# Design review: a nanobody against a TldD/E domain protein

The starting design is a 126-residue nanobody modelled against a metalloprotease TldD/E C-terminal domain-containing protein from a Candidatus Bathyarchaeota archaeon. Every structure and binding effect described here is computed, not measured.

Target sequence: MEGRRRSWLSQPLGAGKTEGGRTAVILGQPALLSILSYTLVPALKADNVQRGRSPLKGRIGEKVFSPLLTLVDDGLLEGGLNTSSFDDEGVPSQRTPLIDRGVLIGFLYDHYRASKEEVESTGNAVRPASYASTPVIEPSNLVVKPSSLSPEGLLAETGRGFYVPYVQGAHSSNPESGEFSVVAAPVWLVEKGSLARPVRSIMLAGTVYGLLENLSGLASNVRAFGSLVAPWVSVEEVRVIGG

Starting nanobody: EVQLVESGGGVVQPGGSLRLSCAASGFTFSRYSMYWYRQAAGIERELIASIGPRGETWYVKSVKGRFTISRDNSENTMYLQMNSLRAEDTGLYYCAKSGVEADPDTNPDDDFLDYWGQGTLVTVSS

In silico complex, binder last:
Amino acid sequence: MEGRRRSWLSQPLGAGKTEGGRTAVILGQPALLSILSYTLVPALKADNVQRGRSPLKGRIGEKVFSPLLTLVDDGLLEGGLNTSSFDDEGVPSQRTPLIDRGVLIGFLYDHYRASKEEVESTGNAVRPASYASTPVIEPSNLVVKPSSLSPEGLLAETGRGFYVPYVQGAHSSNPESGEFSVVAAPVWLVEKGSLARPVRSIMLAGTVYGLLENLSGLASNVRAFGSLVAPWVSVEEVRVIGG
Amino acid sequence: EVQLVESGGGVVQPGGSLRLSCAASGFTFSRYSMYWYRQAAGIERELIASIGPRGETWYVKSVKGRFTISRDNSENTMYLQMNSLRAEDTGLYYCAKSGVEADPDTNPDDDFLDYWGQGTLVTVSS
Repeated sequence: MEGRRRSWLSQPLGAGKTEGGRTAVILGQPALLSILSYTLVPALKADNVQRGRSPLKGRIGEKVFSPLLTLVDDGLLEGGLNTSSFDDEGVPSQRTPLIDRGVLIGFLYDHYRASKEEVESTGNAVRPASYASTPVIEPSNLVVKPSSLSPEGLLAETGRGFYVPYVQGAHSSNPESGEFSVVAAPVWLVEKGSLARPVRSIMLAGTVYGLLENLSGLASNVRAFGSLVAPWVSVEEVRVIGG
Repeated sequence: EVQLVESGGGVVQPGGSLRLSCAASGFTFSRYSMYWYRQAAGIERELIASIGPRGETWYVKSVKGRFTISRDNSENTMYLQMNSLRAEDTGLYYCAKSGVEADPDTNPDDDFLDYWGQGTLVTVSS
């Protein structure tokens, strides 16, 4: 920041290995989970929505994301890490559509928050300390619908950019605005449609809403990582800083 | 009963234009996002354009800048203006609707059924 007080006029950030700018990024499942967990996931919880802490409030049925994005919370997913017959309030686990081809479909509810809107609980109540504790709303298995495109095909379509399997610092994101600023390490260049040599860390920044609006592709390589079940995804116009 | 009827397909030379229409009935058209798909022979249907209830548009890369999606809520009709057509645009074009309307006061559709028309054929050939 200090060098920027006098250099913002004409000096590019990251002069050297990688210039600051906007580029295509392929996110691996751990990176995607990290960003979503501290941004989009809180915004989909009905308690945050009802308290006015979600940018998605009042937007059910609206196109908010790329139409390539379909996201379902599936508490019945066979083999899922968080698969269960019932939530911690005894509500049967369910398959809850959240986003359908870019359209916001719904939110995750426990019983209390569902009753305030005269809707049904989605079976997402969790008692974190004991069965006597107050429930909180948590996703079960968040499933991103893949495409039939191979990971090699996704690299080919991207052409040039970065492959980012992991990020750090997502915990410091702003869940109410969806803003994130994360460090990607390790990172691989994508050149001529293939993975190239690894590079030093880069920083990715933006909002999850801008990120997911610019979703440009999905692969077929579905993998479970934590609560996320997803393929690689590509995103265009991601702000990349440093290098 | 939800019905979607595509029309406006035909045979056109490369560089030509066509305008497709999707006439909708059986639901409150103005409250739903609408989609255009195309299907070439032996290939899965590909989402190519969408339009939200407030007119928010999206296009797949291969058609962006050449195709324009629009809607006329008073006529319950969605359109796809296709300019600068190429041989790879040949295929069967379908419209579809989202499963949830923009106004959440009504119950969502039962099970996210994809409602499709019969399609309209576009052939781009010399």

Residues are numbered sequentially along each chain, not by an antibody scheme. The binder's Tyr35, Tyr37, Lys97 and Asp114 gather around target Arg101, while its Leu47, Ser50 and Trp58 cover target Pro67. In CDR3, Val100 and Phe112 rest against target Ile105, and Ala102 and Pro104 meet target Gly61 and Ile60. Binder Arg54 and Lys61 form salt bridges with target Glu62 and Glu236.

Each round alters the baseline, meaning the best design so far.

## Round 1: Gly99→Phe

Gly99 in CDR3 only grazes target Asp100. The predicted call on Gly99→Phe is sharply reduced binding, and the baseline stands. The variant has no reliable placement on the target. The loop as it stands may lack room for a ring, or may need glycine's flexibility.

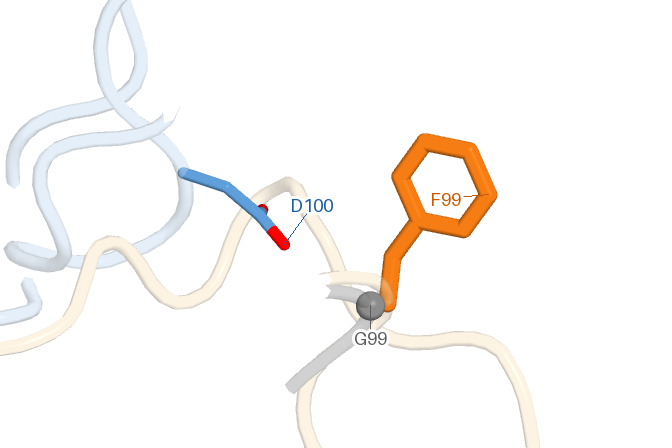
Gly99→Phe laid onto the earlier pose, with the old side chain gray, the new one orange and target Asp100 blue. Throughout, dashed lines are the polar contacts of just the one model drawn; the text follows the consensus of the predictions, so the two can differ.

## Round 2: Asp103→Gly

Asp103 in CDR3 makes no lasting contact with the target. Compared with the baseline, the binder carrying Asp103→Gly shows a gain in predicted affinity, and the swap is kept.

Gly103 forms a backbone-to-backbone hydrogen bond with target Ile60, and binder Tyr35 gains one to the backbone of target Asp100. Glycine probably lets the loop turn so that its main chain can reach the target.

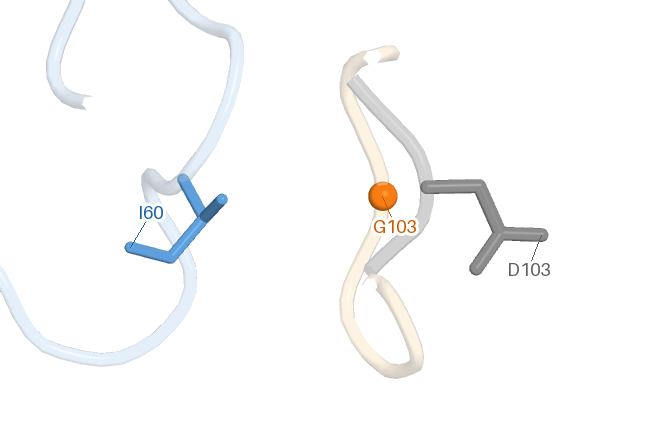
Asp103→Gly beside target Ile60.

## Round 3: Gly99→Phe

With Gly103 in place, binder Gly99 still just brushes target Asp100. Given Gly99→Phe, the variant is expected to fall far short of the baseline in binding, and it is dropped. Again no dependable pose emerges, so glycine at 103 seems insufficient to accommodate the ring.

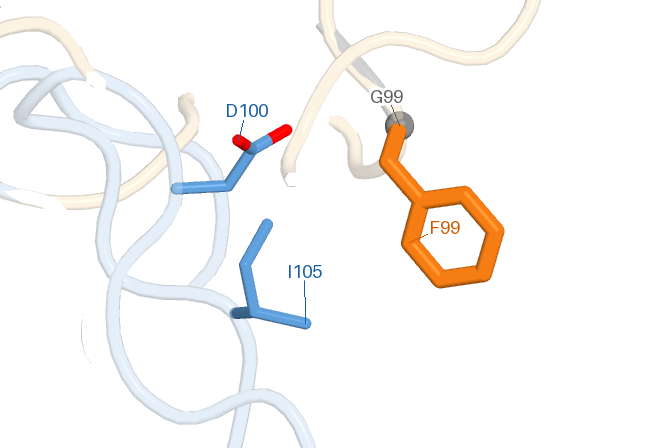
Gly99→Phe laid onto the earlier pose, near target Asp100 and Ile105.

## Round 4: Tyr35→Trp + Ala96→Tyr

Tyr35 in CDR1 lies against target Arg101 and hydrogen-bonds to the backbone there and at Asp100. Binder Ala96 has only glancing contact with the same arginine. The modelled interaction suffers badly with these swaps, and neither is kept.

The variant cannot be placed with confidence. Two larger side chains may crowd Arg101, and tryptophan lacks tyrosine's hydroxyl, but the effects cannot be separated.

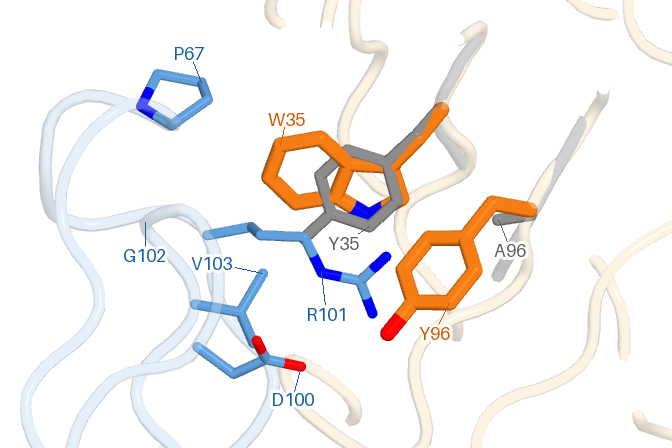
Tyr35→Trp + Ala96→Tyr laid onto the earlier pose, among target Pro67, Asp100, Arg101 and Val103.

## Round 5: Tyr35→Glu + Asp114→Tyr

Binder Tyr35 holds the target backbone at Asp100 and Arg101, while binder Asp114 sits near the like-charged Asp100. In summary, the pair is a large predicted setback, and the baseline stays.

No trustworthy pose is available to inspect. Any relief of repulsion at 114 may be outweighed by the loss of the ring at 35, though either swap could be responsible.

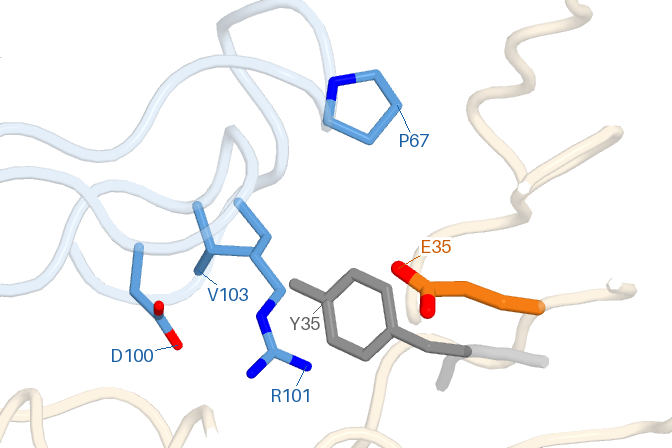
Tyr35→Glu with target Pro67, Asp100, Arg101 and Val103.

## Round 6: Trp58→Tyr + Val100→Ser

Trp58 in CDR2 covers target Pro67 and Leu68, and Val100 in CDR3 nestles against target Ile60 and Ile105. The double variant shows much poorer predicted binding and is set aside.

Its position on the target is uncertain. Both swaps put smaller, more polar side chains against hydrophobic patches, which probably leaves those patches less well buried.

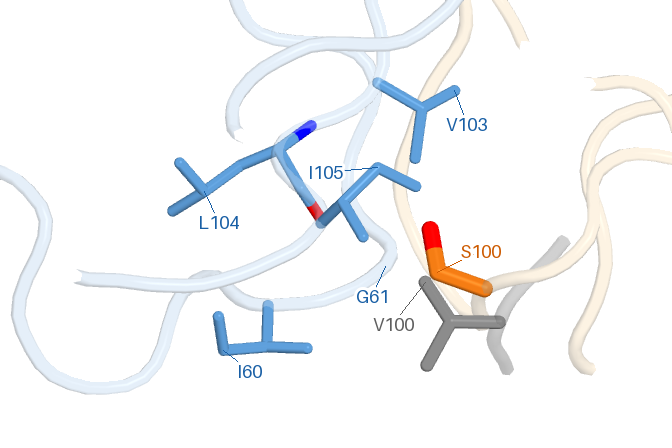
Val100→Ser laid onto the earlier pose, near target Ile60, Gly61, Val103 and Ile105.

## Round 7: Phe112→Tyr

Phe112 in CDR3 leans on target Pro97 and Ile105. The predicted call on Phe112→Tyr is enhanced binding, and this variant becomes the baseline.

Tyr112 keeps both contacts and adds a hydrogen bond to target Asp100. The hydroxyl likely supplies a polar partner at the edge of a nonpolar patch. The gain comes despite two lost hydrogen bonds, from binder Tyr35 to the target's Asp100 backbone and from the binder's Lys97 backbone to target Arg101.

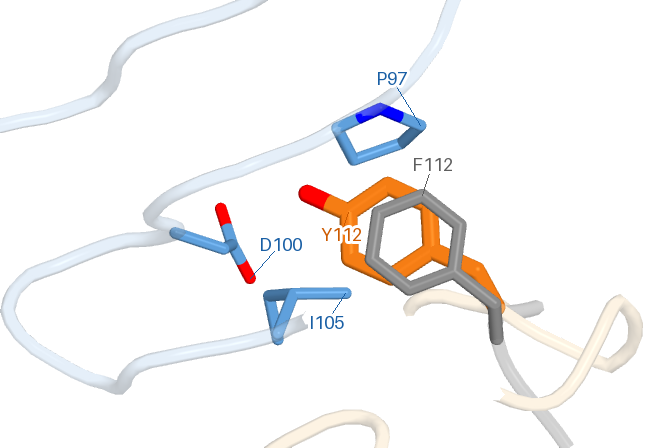
Phe112→Tyr with target Pro97, Asp100 and Ile105.

## Round 8: Trp58→Tyr

Binder Trp58, lying over target Pro67 and Leu68, now changes alone. Relative to the baseline, the binder carrying Trp58→Tyr shows a large loss of computed affinity and is not kept.

No convincing pose results, even with binder Val100 intact. Tyrosine's single ring probably cannot cover this patch as the broader indole does.

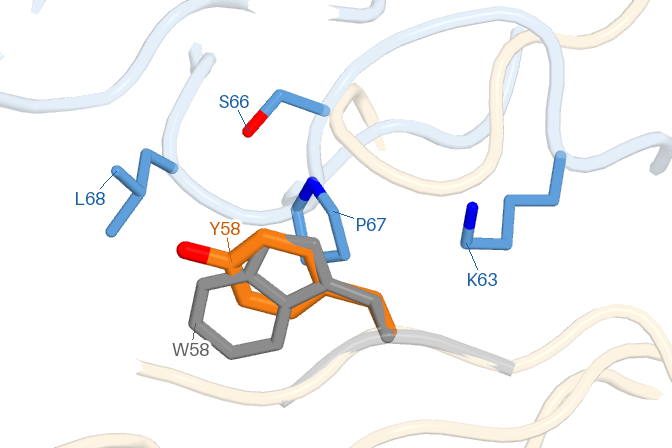
Trp58→Tyr laid onto the earlier pose, near target Lys63, Ser66, Pro67 and Leu68.

## Round 9: Ser50→Gly

Ser50 in CDR2 also touches target Pro67. Given Ser50→Gly, the variant is expected to bind far more weakly than the baseline, so serine stays.

There is no reliable pose to explain the loss. Glycine may leave a gap beside the proline or loosen the strand leading into CDR2.

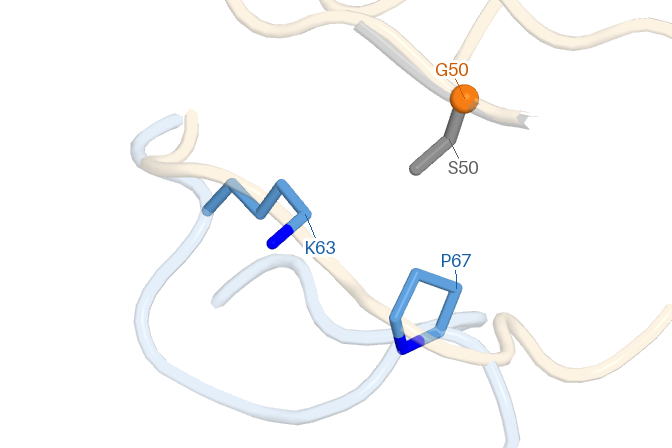
Ser50→Gly laid onto the earlier pose, near target Lys63 and Pro67.

## Round 10: Gly99→Phe + Pro104→Lys

In this baseline, binder Gly99 has no persistent target contact, and Pro104 merely skims target Gly58. The predicted interaction benefits greatly from the pair, and both swaps carry forward.

Phe99 settles against target Asp100 and Ile105, and Lys104 lies along target Ile60. Binder Asn107 now meets target Gly106 and Tyr109 and hydrogen-bonds to the backbone of target Phe107. Binder Asp114 is no longer close to the like charge of Asp100.

Removing proline's constraint may let CDR3 rearrange to accept the ring that failed twice before. However, Lys104 is untested alone, and Tyr112 has also arrived since those rounds, so neither swap earns sole credit.

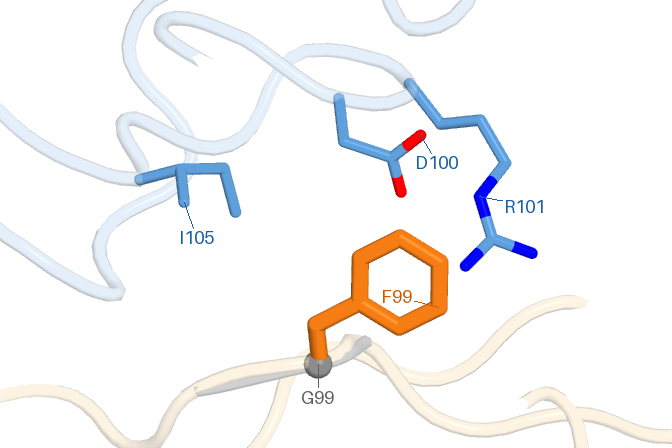
Gly99→Phe with target Asp100, Arg101 and Ile105.

## Round 11: Ser33→Gln + Arg54→Asn

Ser33 in CDR1 lightly contacts target Gly61, Lys63 and Val103. Arg54 in CDR2 pairs with target Glu62 but also sits near the positive target Arg59. Overall, the swaps amount to a roughly neutral change in predicted binding, and the baseline stands.

Gln33 fits more closely against Lys63 and Val103, while Asn54 has no steady partner and binder Ala102 leaves Gly61. Gains and losses may cancel, or each may be small.

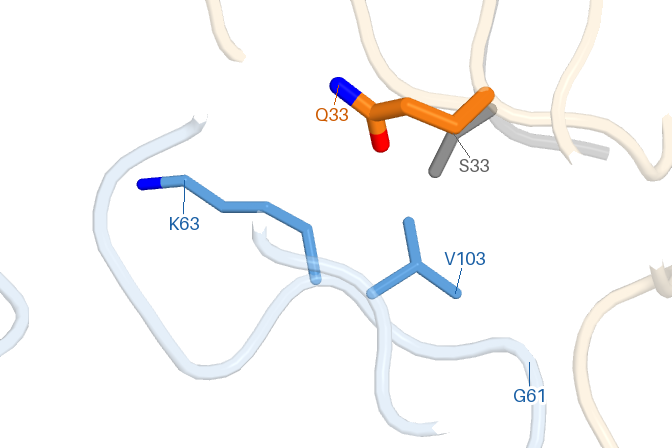
Ser33→Gln with target Gly61, Lys63 and Val103.

## Round 12: Glu56→Gln

Glu56 in CDR2 is just within reach of target Lys63. The Glu56→Gln variant shows essentially unchanged binding in the model and is not adopted. Gln56 rests against the lysine, so closer contact may offset the lost charge, or the position may simply matter little.

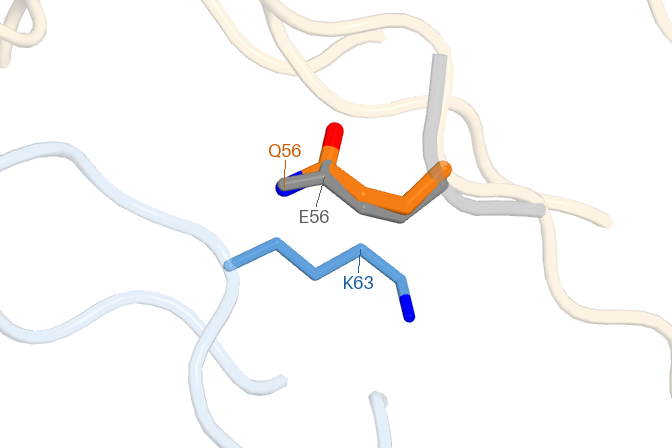
Glu56→Gln beside target Lys63.

## Round 13: Phe99→Tyr

Binder Phe99 contacts target Asp100 and Ile105. The predicted call on Phe99→Tyr is little or no effect on binding, and phenylalanine stays.

Tyr99 keeps Asp100 but loses Ile105, and the baseline's salt bridge from binder Asp114 to target Arg101 disappears. The contacts do not explain why this costs so little.

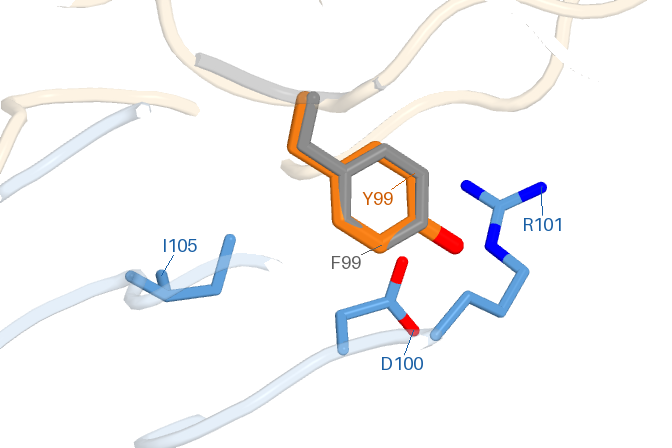
Phe99→Tyr with target Asp100, Arg101 and Ile105.

## Round 14: Tyr35→Glu

Binder Tyr35 lies against target Arg101 and hydrogen-bonds to its backbone. Compared with the baseline, the binder carrying Tyr35→Glu shows a large loss of predicted affinity and is dropped.

Glu35 still touches the arginine and even forms a salt bridge with it, but the backbone bond is gone. A charge pair apparently cannot replace the ring and hydroxyl, perhaps because burying a carboxylate is costly.

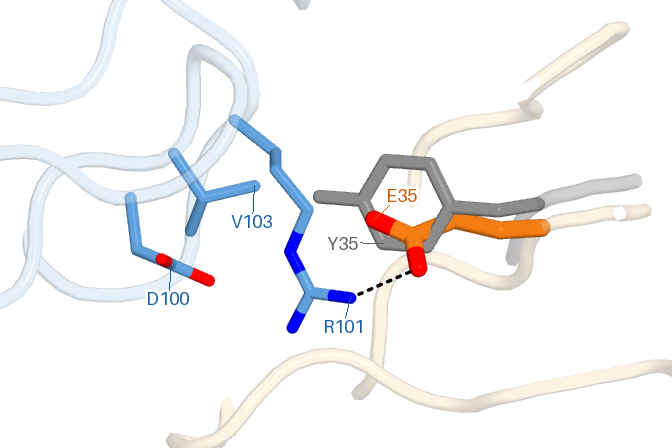
Tyr35→Glu with target Asp100, Arg101 and Val103.

## Round 15: Thr106→Pro

Thr106 in CDR3 rests on target Glu117. Given Thr106→Pro, the variant is expected to fall far below the baseline in binding, so threonine stays.

Pro106 has no stable contact, and neighbouring Asn107 loses its hold on target Gly106, Phe107 and Tyr109. Proline's restricted backbone probably steers this stretch away from the target.

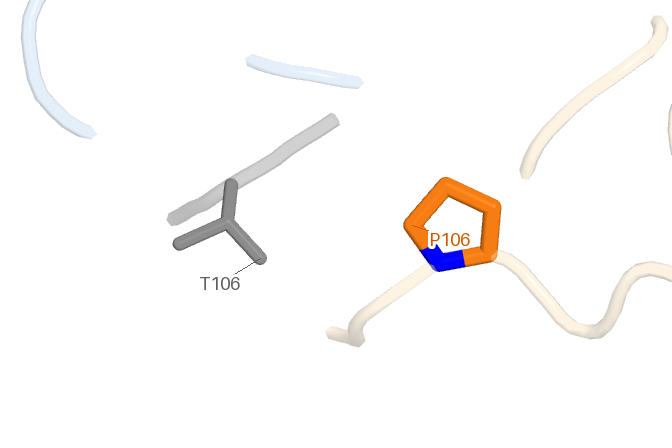
Thr106→Pro, with the old binder laid onto the new pose.

## The best design: Gly99→Phe + Asp103→Gly + Pro104→Lys + Phe112→Tyr

The round 10 design is the best overall. It has a confidently modelled interface and is predicted to bind far better than the start.

Final nanobody: EVQLVESGGGVVQPGGSLRLSCAASGFTFSRYSMYWYRQAAGIERELIASIGPRGETWYVKSVKGRFTISRDNSENTMYLQMNSLRAEDTGLYYCAKSFVEAGKDTNPDDDYLDYWGQGTLVTVSS

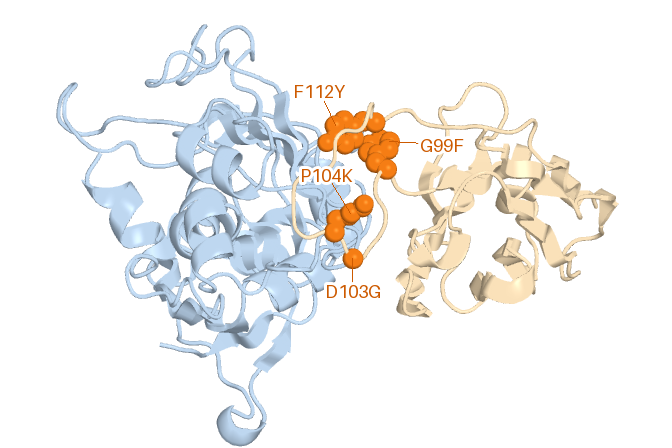
The whole final complex, with the target pale blue, the binder pale orange and the side chains that differ from the start as orange spheres.

## What this target wants

The predictions favor aromatic anchors at two sites. At target Arg101, they favor binder Tyr35, accompanied by Tyr37 and Asp114. At target Pro67 and Leu68, they favor the broad ring of binder Trp58, with Ser50 and Leu47 beside the proline.

In CDR3, they favor covering target Ile105 with Phe99, Val100 and Tyr112. Tyrosine does about as well at 99, but a ring there succeeds only in designs that also carry Lys104 and Tyr112. Tyrosine is preferred to phenylalanine at 112, although its hydrogen bond to target Asp100 is absent from the final model. Loop shape also appears to matter, with binder Gly103 bonding to the target backbone at Ile60 and binder Asn107 doing so at Phe107.

Binder positions 33, 54 and 56 tolerate the polar swaps tried, with no predicted gain. The predictions argue against glutamate at 35, added bulk at 35 and 96 together, glycine at 50, a smaller ring at 58 and proline at 106.